Designing an antibody Fv against a Spirochaetales DUF5655 domain-containing protein

This site on the DUF5655 domain-containing protein from Spirochaetales posed a mixed chemical problem. Exposed hydrophobic side chains lay beside acidic ones, so a binder had to cover nonpolar surface without stranding carboxylates away from water or a polar partner. All structures and binding effects described here were computed predictions, and none was measured.

Target sequence: MTLEHFFQDFPQSFSLFTAVEEALKALGPSTMKVTKSQIAYHYGKPFAYVWVPARYQRGITAPLVISIPLSYRDGTVRWKEVYQVRNHVIMHHKELWSSEDLAQTLLELLQTTYQALRKGRA

Starting Fv: VH: QVQLVQSGAEVKKPGASVKVSCKASGYTFTYAHMHWVRQAPGQGLEWIGYIYPKYGIAYYNQKFKNRVTMTRDTSTSTAYMELSRLRSEDTAVYYCARTSTGIGKFSGAMDIWGQGTTLTVSS VL: DIQMTQSPSSLSASVGDRVTITCKASQSVSIGGRNFLNWYQQKPGKAPKLLIYAASKLASGVPSRFSGSGSGTDFTLTISPVQAEDFATYYCQQYVTTPYTFGAGTKLELK

A model of the two together, with the target as the first chain:
Amino acid sequence: MTLEHFFQDFPQSFSLFTAVEEALKALGPSTMKVTKSQIAYHYGKPFAYVWVPARYQRGITAPLVISIPLSYRDGTVRWKEVYQVRNHVIMHHKELWSSEDLAQTLLELLQTTYQALRKGRA
Amino acid sequence: QVQLVQSGAEVKKPGASVKVSCKASGYTFTYAHMHWVRQAPGQGLEWIGYIYPKYGIAYYNQKFKNRVTMTRDTSTSTAYMELSRLRSEDTAVYYCARTSTGIGKFSGAMDIWGQGTTLTVSS
Amino acid sequence: DIQMTQSPSSLSASVGDRVTITCKASQSVSIGGRNFLNWYQQKPGKAPKLLIYAASKLASGVPSRFSGSGSGTDFTLTISPVQAEDFATYYCQQYVTTPYTFGAGTKLELK
Repeated sequence: MTLEHFFQDFPQSFSLFTAVEEALKALGPSTMKVTKSQIAYHYGKPFAYVWVPARYQRGITAPLVISIPLSYRDGTVRWKEVYQVRNHVIMHHKELWSSEDLAQTLLELLQTTYQALRKGRA
Repeated sequence: QVQLVQSGAEVKKPGASVKVSCKASGYTFTYAHMHWVRQAPGQGLEWIGYIYPKYGIAYYNQKFKNRVTMTRDTSTSTAYMELSRLRSEDTAVYYCARTSTGIGKFSGAMDIWGQGTTLTVSS
Repeated sequence: DIQMTQSPSSLSASVGDRVTITCKASQSVSIGGRNFLNWYQQKPGKAPKLLIYAASKLASGVPSRFSGSGSGTDFTLTISPVQAEDFATYYCQQYVTTPYTFGAGTKLELK
């Protein structure tokens, strides 16, 4: 599925996604996979997901959510929701209402987790 | 200096097409959304759509459905808007305008505008 | 589509006055505590110029005599004190949903 198809009914979400993608691509090489439900970024394994809540919820929703799988609970970012989905995988969800929500704490967490993946693939 | 320079005035007959250009300089063209907005004589502003130049993905105001096409040439940092099947009501000044981007700085606001391109549609 | 209604359509003021322009949206343009509303100034024969974004934040190089406030459906642009260069037409614009829409404008004239 293409980015254009994924966002065809969500121009506000696409506008915000362009900022999110710039932040994720700034980390270094990654593979983007676009499915019907989400966009996943991989470096060997997935390290970030981006999706549109309006597909699944009525009413007022954030244009995007970023979801980060970690092996621990992060306390440095203000998350909407954090819960364990399976052994050693704790999903961290942050609503993104504007590009200003790409706060320094989130960017630092992404950098740290990406660098850990990079070292693990040495 | 950030600048958007548009192509010159156009005079067209009903049923024709027009293609307006907007050349960007002073910033990274592919990182900012480019909007097109028009203003009929003595009237307010009307949003036509935007394009994201990196991917060439565009969104249009449904009022212009099937009559507008937005494209770009990243090698010349130029955005284009083509409006077809022209009517007298399409007589207006057409502006390109970028929104600023940047992590933590993106506002969604049109901070730099081209000088405008006057289109006159008359028989 | 979200209709943006500005009032007044025109007003007269003297240099030094305090001027208030209102903008009302037919639906909320505020989500998640963010206001998706911009203000532009336009002089005859010129392109619009961004003044205020996110309802209340000054654009680069805009003097502090301009201020914006409001949330939900009701927004205000205030100019205090009015200067000679401020006689122009002012537009609000929502960008919460497509099509993005502008108010019809408010013309500020010298009394």

Numbering runs sequentially along each chain. Binder residues carry a VH or VL label, and unlabelled residues belong to the target. Initially, CDR-H1 and CDR-H2 covered the helical face bearing Phe14, Thr18, Glu21 and Glu22, while CDR-H3 and VL reached the stretch from Trp97 to Leu102. Each variant was made from the best design so far, called the parent.

1. VH Y52S, Y55L, Y59Q and G104Q together gave a large predicted loss. In the parent, the three CDR-H2 tyrosines covered Leu3, Pro11, Phe14 and Thr18 and hydrogen bonded to Glu21 and the Phe7 backbone. Removing so much aromatic surface plausibly hurt, but the variant could not be placed reliably on the target, leaving its contacts unknown.

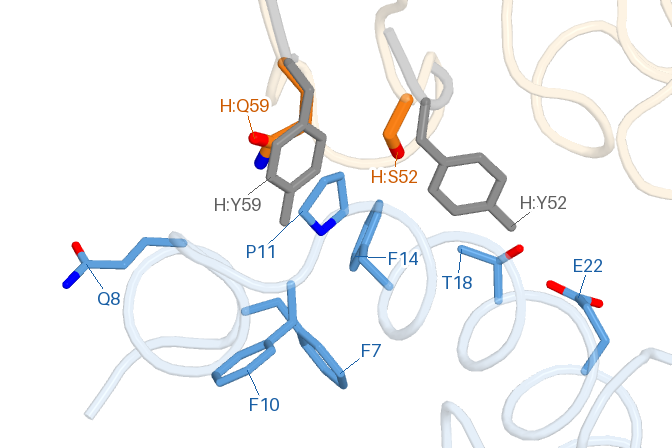
VH Y59Q and Y52S overlaid on the parent's pose, with old side chains gray, new ones orange, and target residues including Phe7, Pro11, Phe14 and Thr18 blue. The close-ups each come from a single predicted structure, whose polar contacts are dashed; the text goes by what most predictions agree on, which may be fewer bonds.

2. VH Y31R, in CDR-H1, was predicted to bind better. The tyrosine had simply rested against Glu22, whereas arginine kept that packing and added a salt bridge, the likely source of the gain. Hydrogen bonds also appeared from VL Arg34 to Ser98 and from the VL Val96 backbone to Gln12. This variant became the parent.

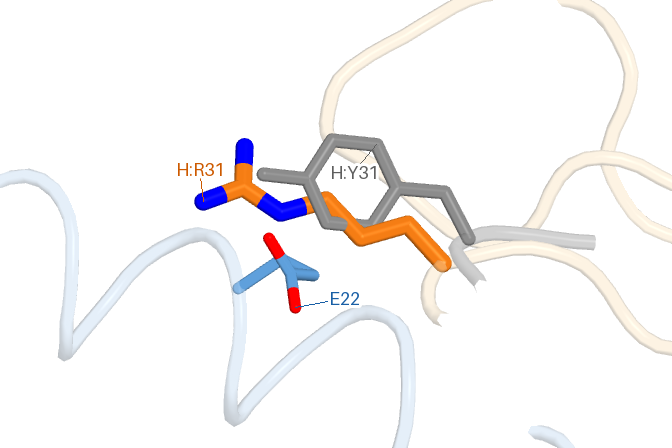
VH Y31R beside target Glu22.

3. Combining VH Y52P, I57S and T101Y made a far poorer predicted binder, with no dependable pose. VH Tyr52 and VH Ile57 had both pressed against Phe14, while VH Thr101 only grazed the helix. Proline may have distorted CDR-H2, serine offered less nonpolar surface, and tyrosine may have crowded the helix, but these effects could not be separated.

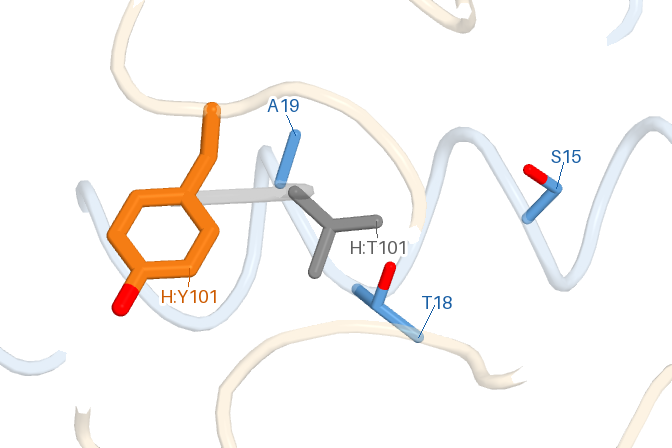
VH T101Y overlaid on the parent's pose near target Ser15, Thr18 and Ala19.

4. With VH T101V alone, predicted binding was essentially unchanged. Exchanging a hydroxyl for a methyl turned a glancing CDR-H3 contact into packing on Thr18 and Ala19, and VH His33 picked up a hydrogen bond to Thr18. The closer fit brought no clear advantage, so the parent stayed.

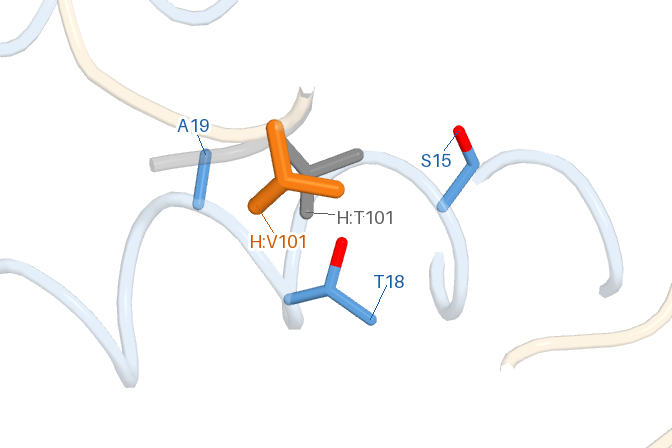
VH T101V with target Ser15, Thr18 and Ala19.

5. VH Y59W also left predicted binding about level. Tyrosine had hydrogen bonded to the Phe7 backbone and packed against Pro11 and Phe14. Tryptophan gave up the bond but spread its packing to Phe7 and Gln8, perhaps an even trade. It was not kept.

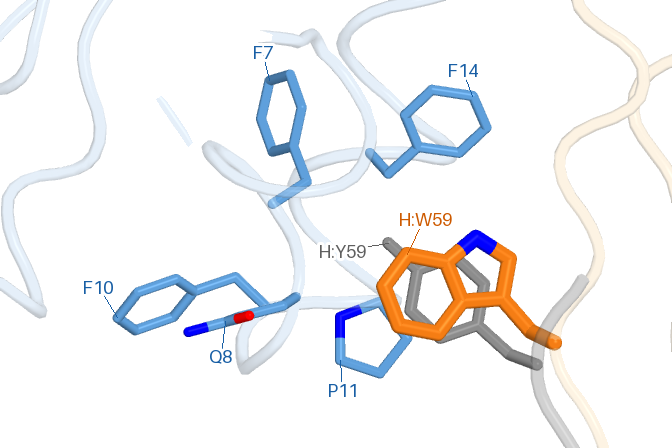
VH Y59W among target Phe7, Gln8, Pro11 and Phe14.

6. VH Y55K with VL R34N and V96K was predicted to diminish binding sharply. In the parent, VH Tyr55 met Leu3 and Glu21, VL Arg34 engaged Ser98 and formed a salt bridge with Asp101, and the VL Val96 backbone bonded to Gln12. Neutral asparagine could not replace that salt bridge, but without a trustworthy pose the cause remained uncertain.

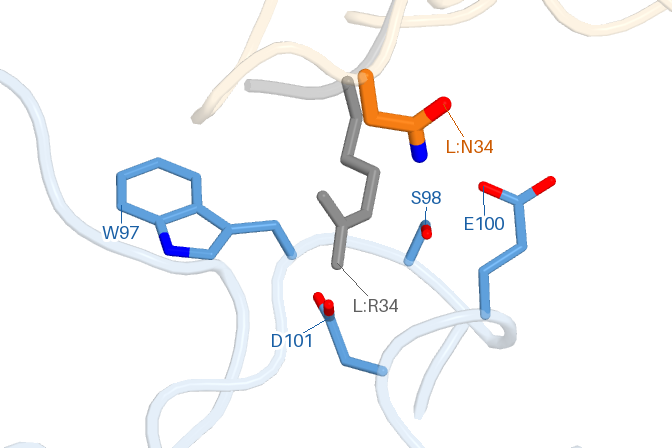
VL R34N overlaid on the parent's pose near target Trp97, Ser98, Glu100 and Asp101.

7. VH Y50E and S107T with VL Y95L and T98M produced no clear predicted change, and the parent was retained. VH Glu50 lost the tyrosine's contacts with Pro11 and Phe14, and both VL Leu95 and VL Tyr100 let go of Gln12. VL Met98 stayed on Pro11, while VH Thr107 only brushed the target. New contacts from VH His33 to Phe14 and Thr18 may have compensated, though they hardly explained such tolerance.

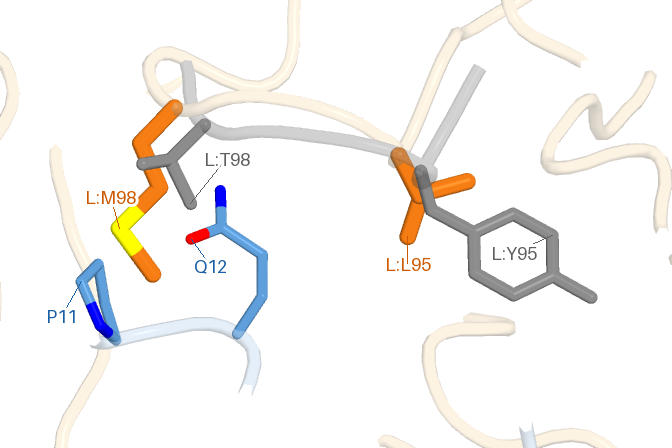
VL T98M and Y95L beside target Pro11 and Gln12.

8. VH Y52F and T101I with VL V96Y were predicted to bind much worse. VH Phe52 stayed on Phe14 but met Ser15 instead of Thr18, and VH Ile101 found no stable contact. VL Tyr96 preserved the backbone bond to Gln12. Packing also disappeared at VH Tyr50, VH Tyr55 and VL Thr98, suggesting a broader shift that could not be traced to one substitution.

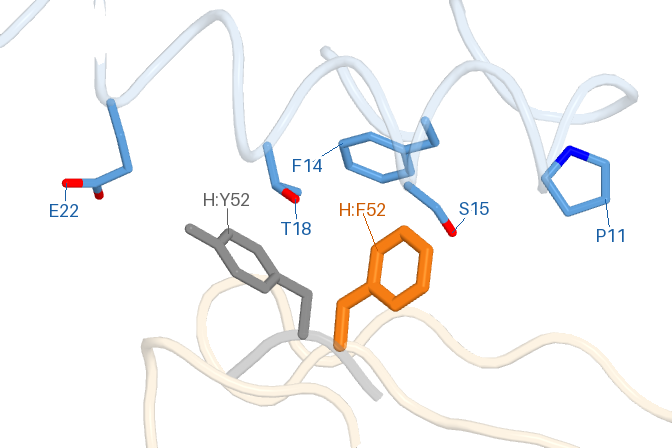
VH Y52F with target Phe14, Ser15 and Thr18.

9. VH T99K and T101V with VL G32K and F36W yielded a predicted gain. In CDR-H3, VH Lys99 reached Ser15 with a hydrogen bond that the shorter threonine had not made, and VH Val101 packed on Thr18 and Ala19. In CDR-L1, both new side chains settled against Trp97, previously only skimmed, and VL Trp36 also met Ser98. The backbones of VH Gly102 and VH Gly104 gained bonds to Ser99. Since the valine alone had been neutral, the gain probably needed at least one other substitution. All four were carried forward.

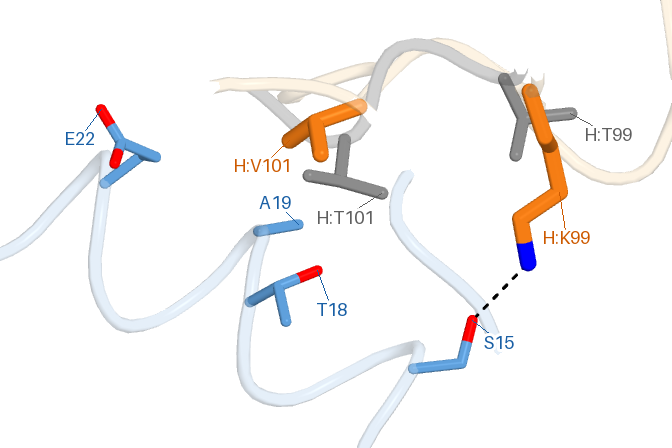
VH T101V and T99K facing target Ser15, Thr18, Ala19 and Glu22.

10. After VH G102L with VL R34L and K57Y, predicted binding was greatly reduced. The salt bridges from VL Arg34 to Asp101 and from VL Lys57 to Glu100 both vanished. VH Leu102 lost the backbone bond to Ser99, and VH Val101 came off the helix. Taking two positive charges away from an acidic patch was a likely contributor, although the CDR-H3 change could have mattered too.

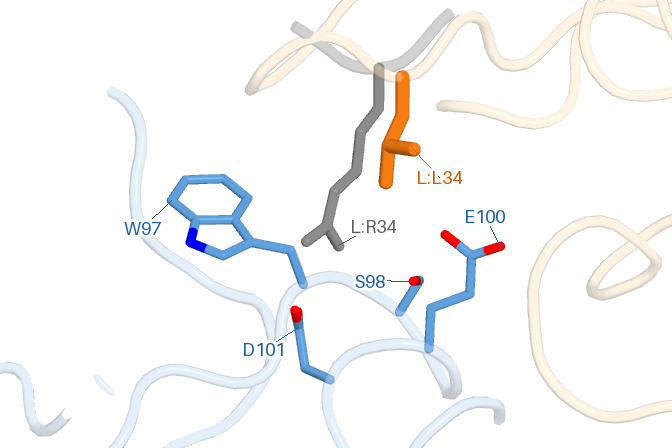
VL R34L near target Trp97, Ser98, Glu100 and Asp101.

11. VH H33Y and G104K with VL V96N and T97Y led to a large predicted loss. VH Tyr33 kept the histidine's contacts with Ser15 and Thr18 and even added a bond to the Ser15 backbone. However, VH Lys104 and VH Gly102 no longer bonded to Ser99, VL Asn96 lost the bond to Gln12, and VL Tyr97 made no lasting contact. Glycine may have allowed a CDR-H3 conformation that lysine disfavored, but that substitution was not tested alone.

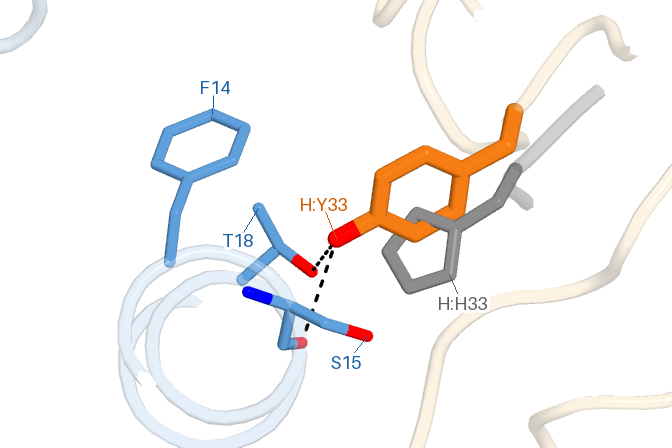
VH H33Y with target Phe14, Ser15 and Thr18.

12. The variant with VH Y55R, V101L and G102Y was predicted to bind about as well as the parent and was not adopted. Arginine stayed on Leu3 and met Glu21 through a salt bridge in place of tyrosine's packing and hydrogen bond. Leucine extended the valine's packing to Glu22. VH Tyr102 kept the backbone bond to Ser99, so bulk at that position seemed insufficient to explain variant 10.

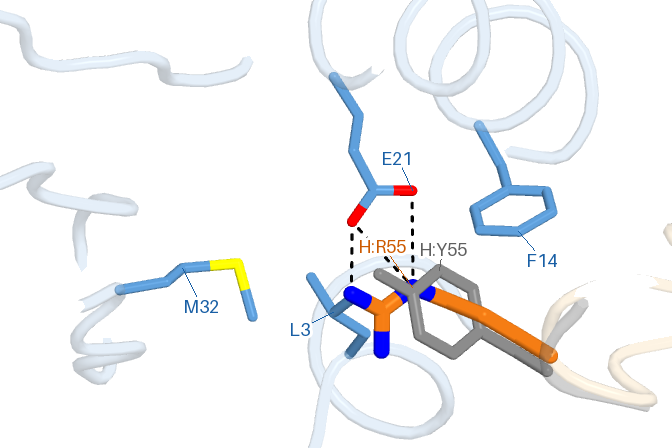
VH Y55R among target Leu3, Phe14, Glu21 and Met32.

13. VH Y50L and I57Y with VL W36Y made a much poorer predicted binder. VH Leu50 lost Pro11 and Phe14, and VH Tyr57 kept Glu4 and Phe14 but lost Leu3. VL Tyr36 exchanged packing on Trp97 and Ser98 for a bond to the Trp97 backbone. Because variant 7 had tolerated losing the VH Tyr50 contacts, the other substitutions or the combination were likelier causes.

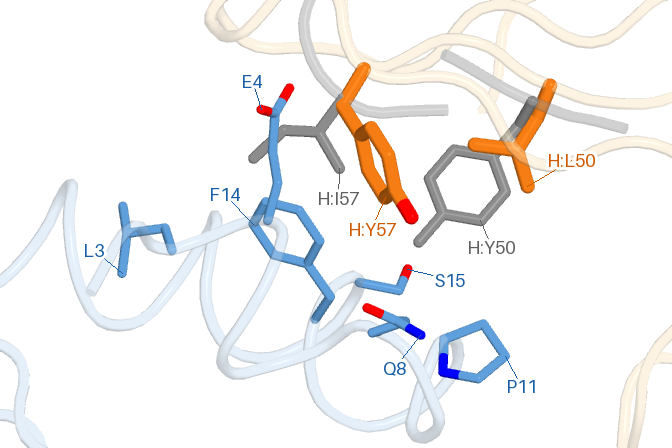
VH I57Y and Y50L near target Leu3, Glu4, Pro11 and Phe14.

14. VH S100L, G102V and I103V, all in CDR-H3, were predicted to boost binding and were kept. VH Leu100, like the serine, made no stable target contact, and VH Val102 retained the backbone bond to Ser99. VH Val103 held Ala19, Ala23 and Leu102 but left Glu22. VH Gly104 added a further bond to Ser99 and VL Arg34 a salt bridge to Glu100, while some contacts disappeared, including VL Trp36 on Trp97. The substituted residues' own contacts did not explain the gain, though the loop may have become better organized.

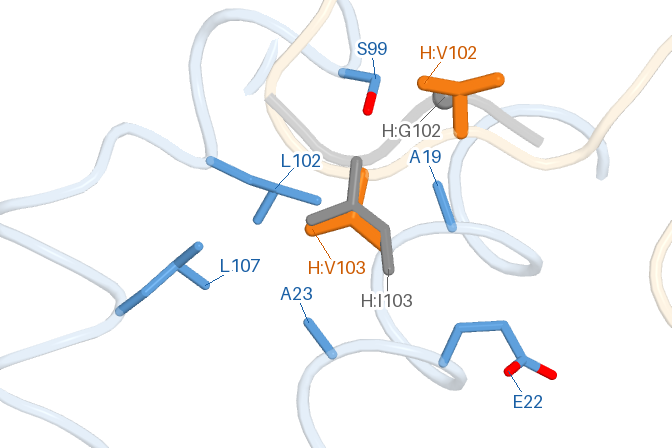
VH I103V and G102V with target Ala19, Ala23, Ser99 and Leu102.

15. VH Y55R by itself left predicted binding about the same, and the parent stood. Arginine again kept the Leu3 contact and formed a salt bridge with Glu21. Neighboring VH Lys54, however, switched from Glu21 to Glu22 and came close to the like-charged Lys25. The added charge apparently rearranged ion pairs around a glutamate that already had partners.

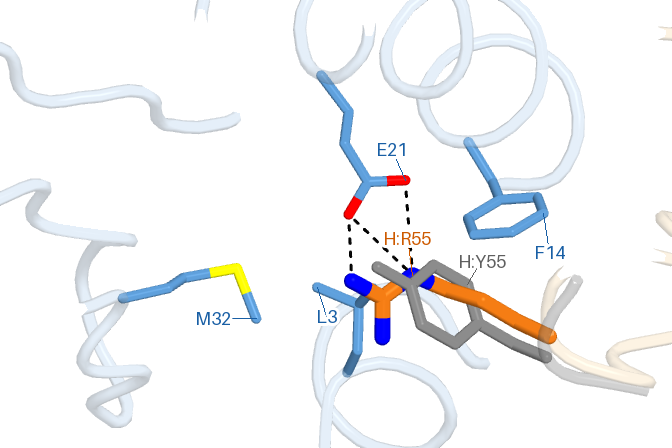
VH Y55R beside target Leu3, Phe14, Glu21 and Met32.

The best design was variant 14, a far better predicted binder than the start, with a confidently modelled interface. It carried VH Y31R, T99K, S100L, T101V, G102V and I103V, plus VL G32K and F36W.

Final Fv: VH: QVQLVQSGAEVKKPGASVKVSCKASGYTFTRAHMHWVRQAPGQGLEWIGYIYPKYGIAYYNQKFKNRVTMTRDTSTSTAYMELSRLRSEDTAVYYCARKLVVVGKFSGAMDIWGQGTTLTVSS VL: DIQMTQSPSSLSASVGDRVTITCKASQSVSIKGRNWLNWYQQKPGKAPKLLIYAASKLASGVPSRFSGSGSGTDFTLTISPVQAEDFATYYCQQYVTTPYTFGAGTKLELK

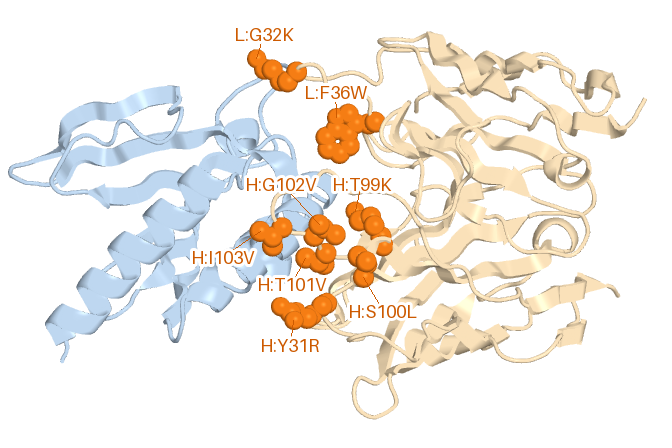
The final complex, with the target pale blue, the binder pale orange and side chains that differ from the start as orange spheres.

On the helical face, the predictions favored aromatic and aliphatic cover around Phe14 and Leu3, supplied by VH Tyr52, VH Tyr55, VH Ile57 and VH Tyr59, with VH His33 on Thr18. Tryptophan was tolerated at VH position 59 and arginine at VH position 55. Aliphatic side chains at VH positions 101 and 103 suited the surface around Ala19, and VH Lys99 offered Ser15 a long polar partner.

The acidic residues favored positive partners: VH Arg31 for Glu22, VH Lys54 for Glu21, VL Lys57 for Glu100, and VL Arg34 for both Glu100 and Asp101. Only VH Arg31 was isolated as a predicted gain. The favored designs also laid CDR-L1 against Trp97 and Ser98 and held Ser99 with the CDR-H3 backbone.

The predictions argued against replacing VH Tyr52, VH Ile57, VH Gly104 or VL Arg34. Every variant that changed one of these was predicted to bind far worse, although each also carried other substitutions.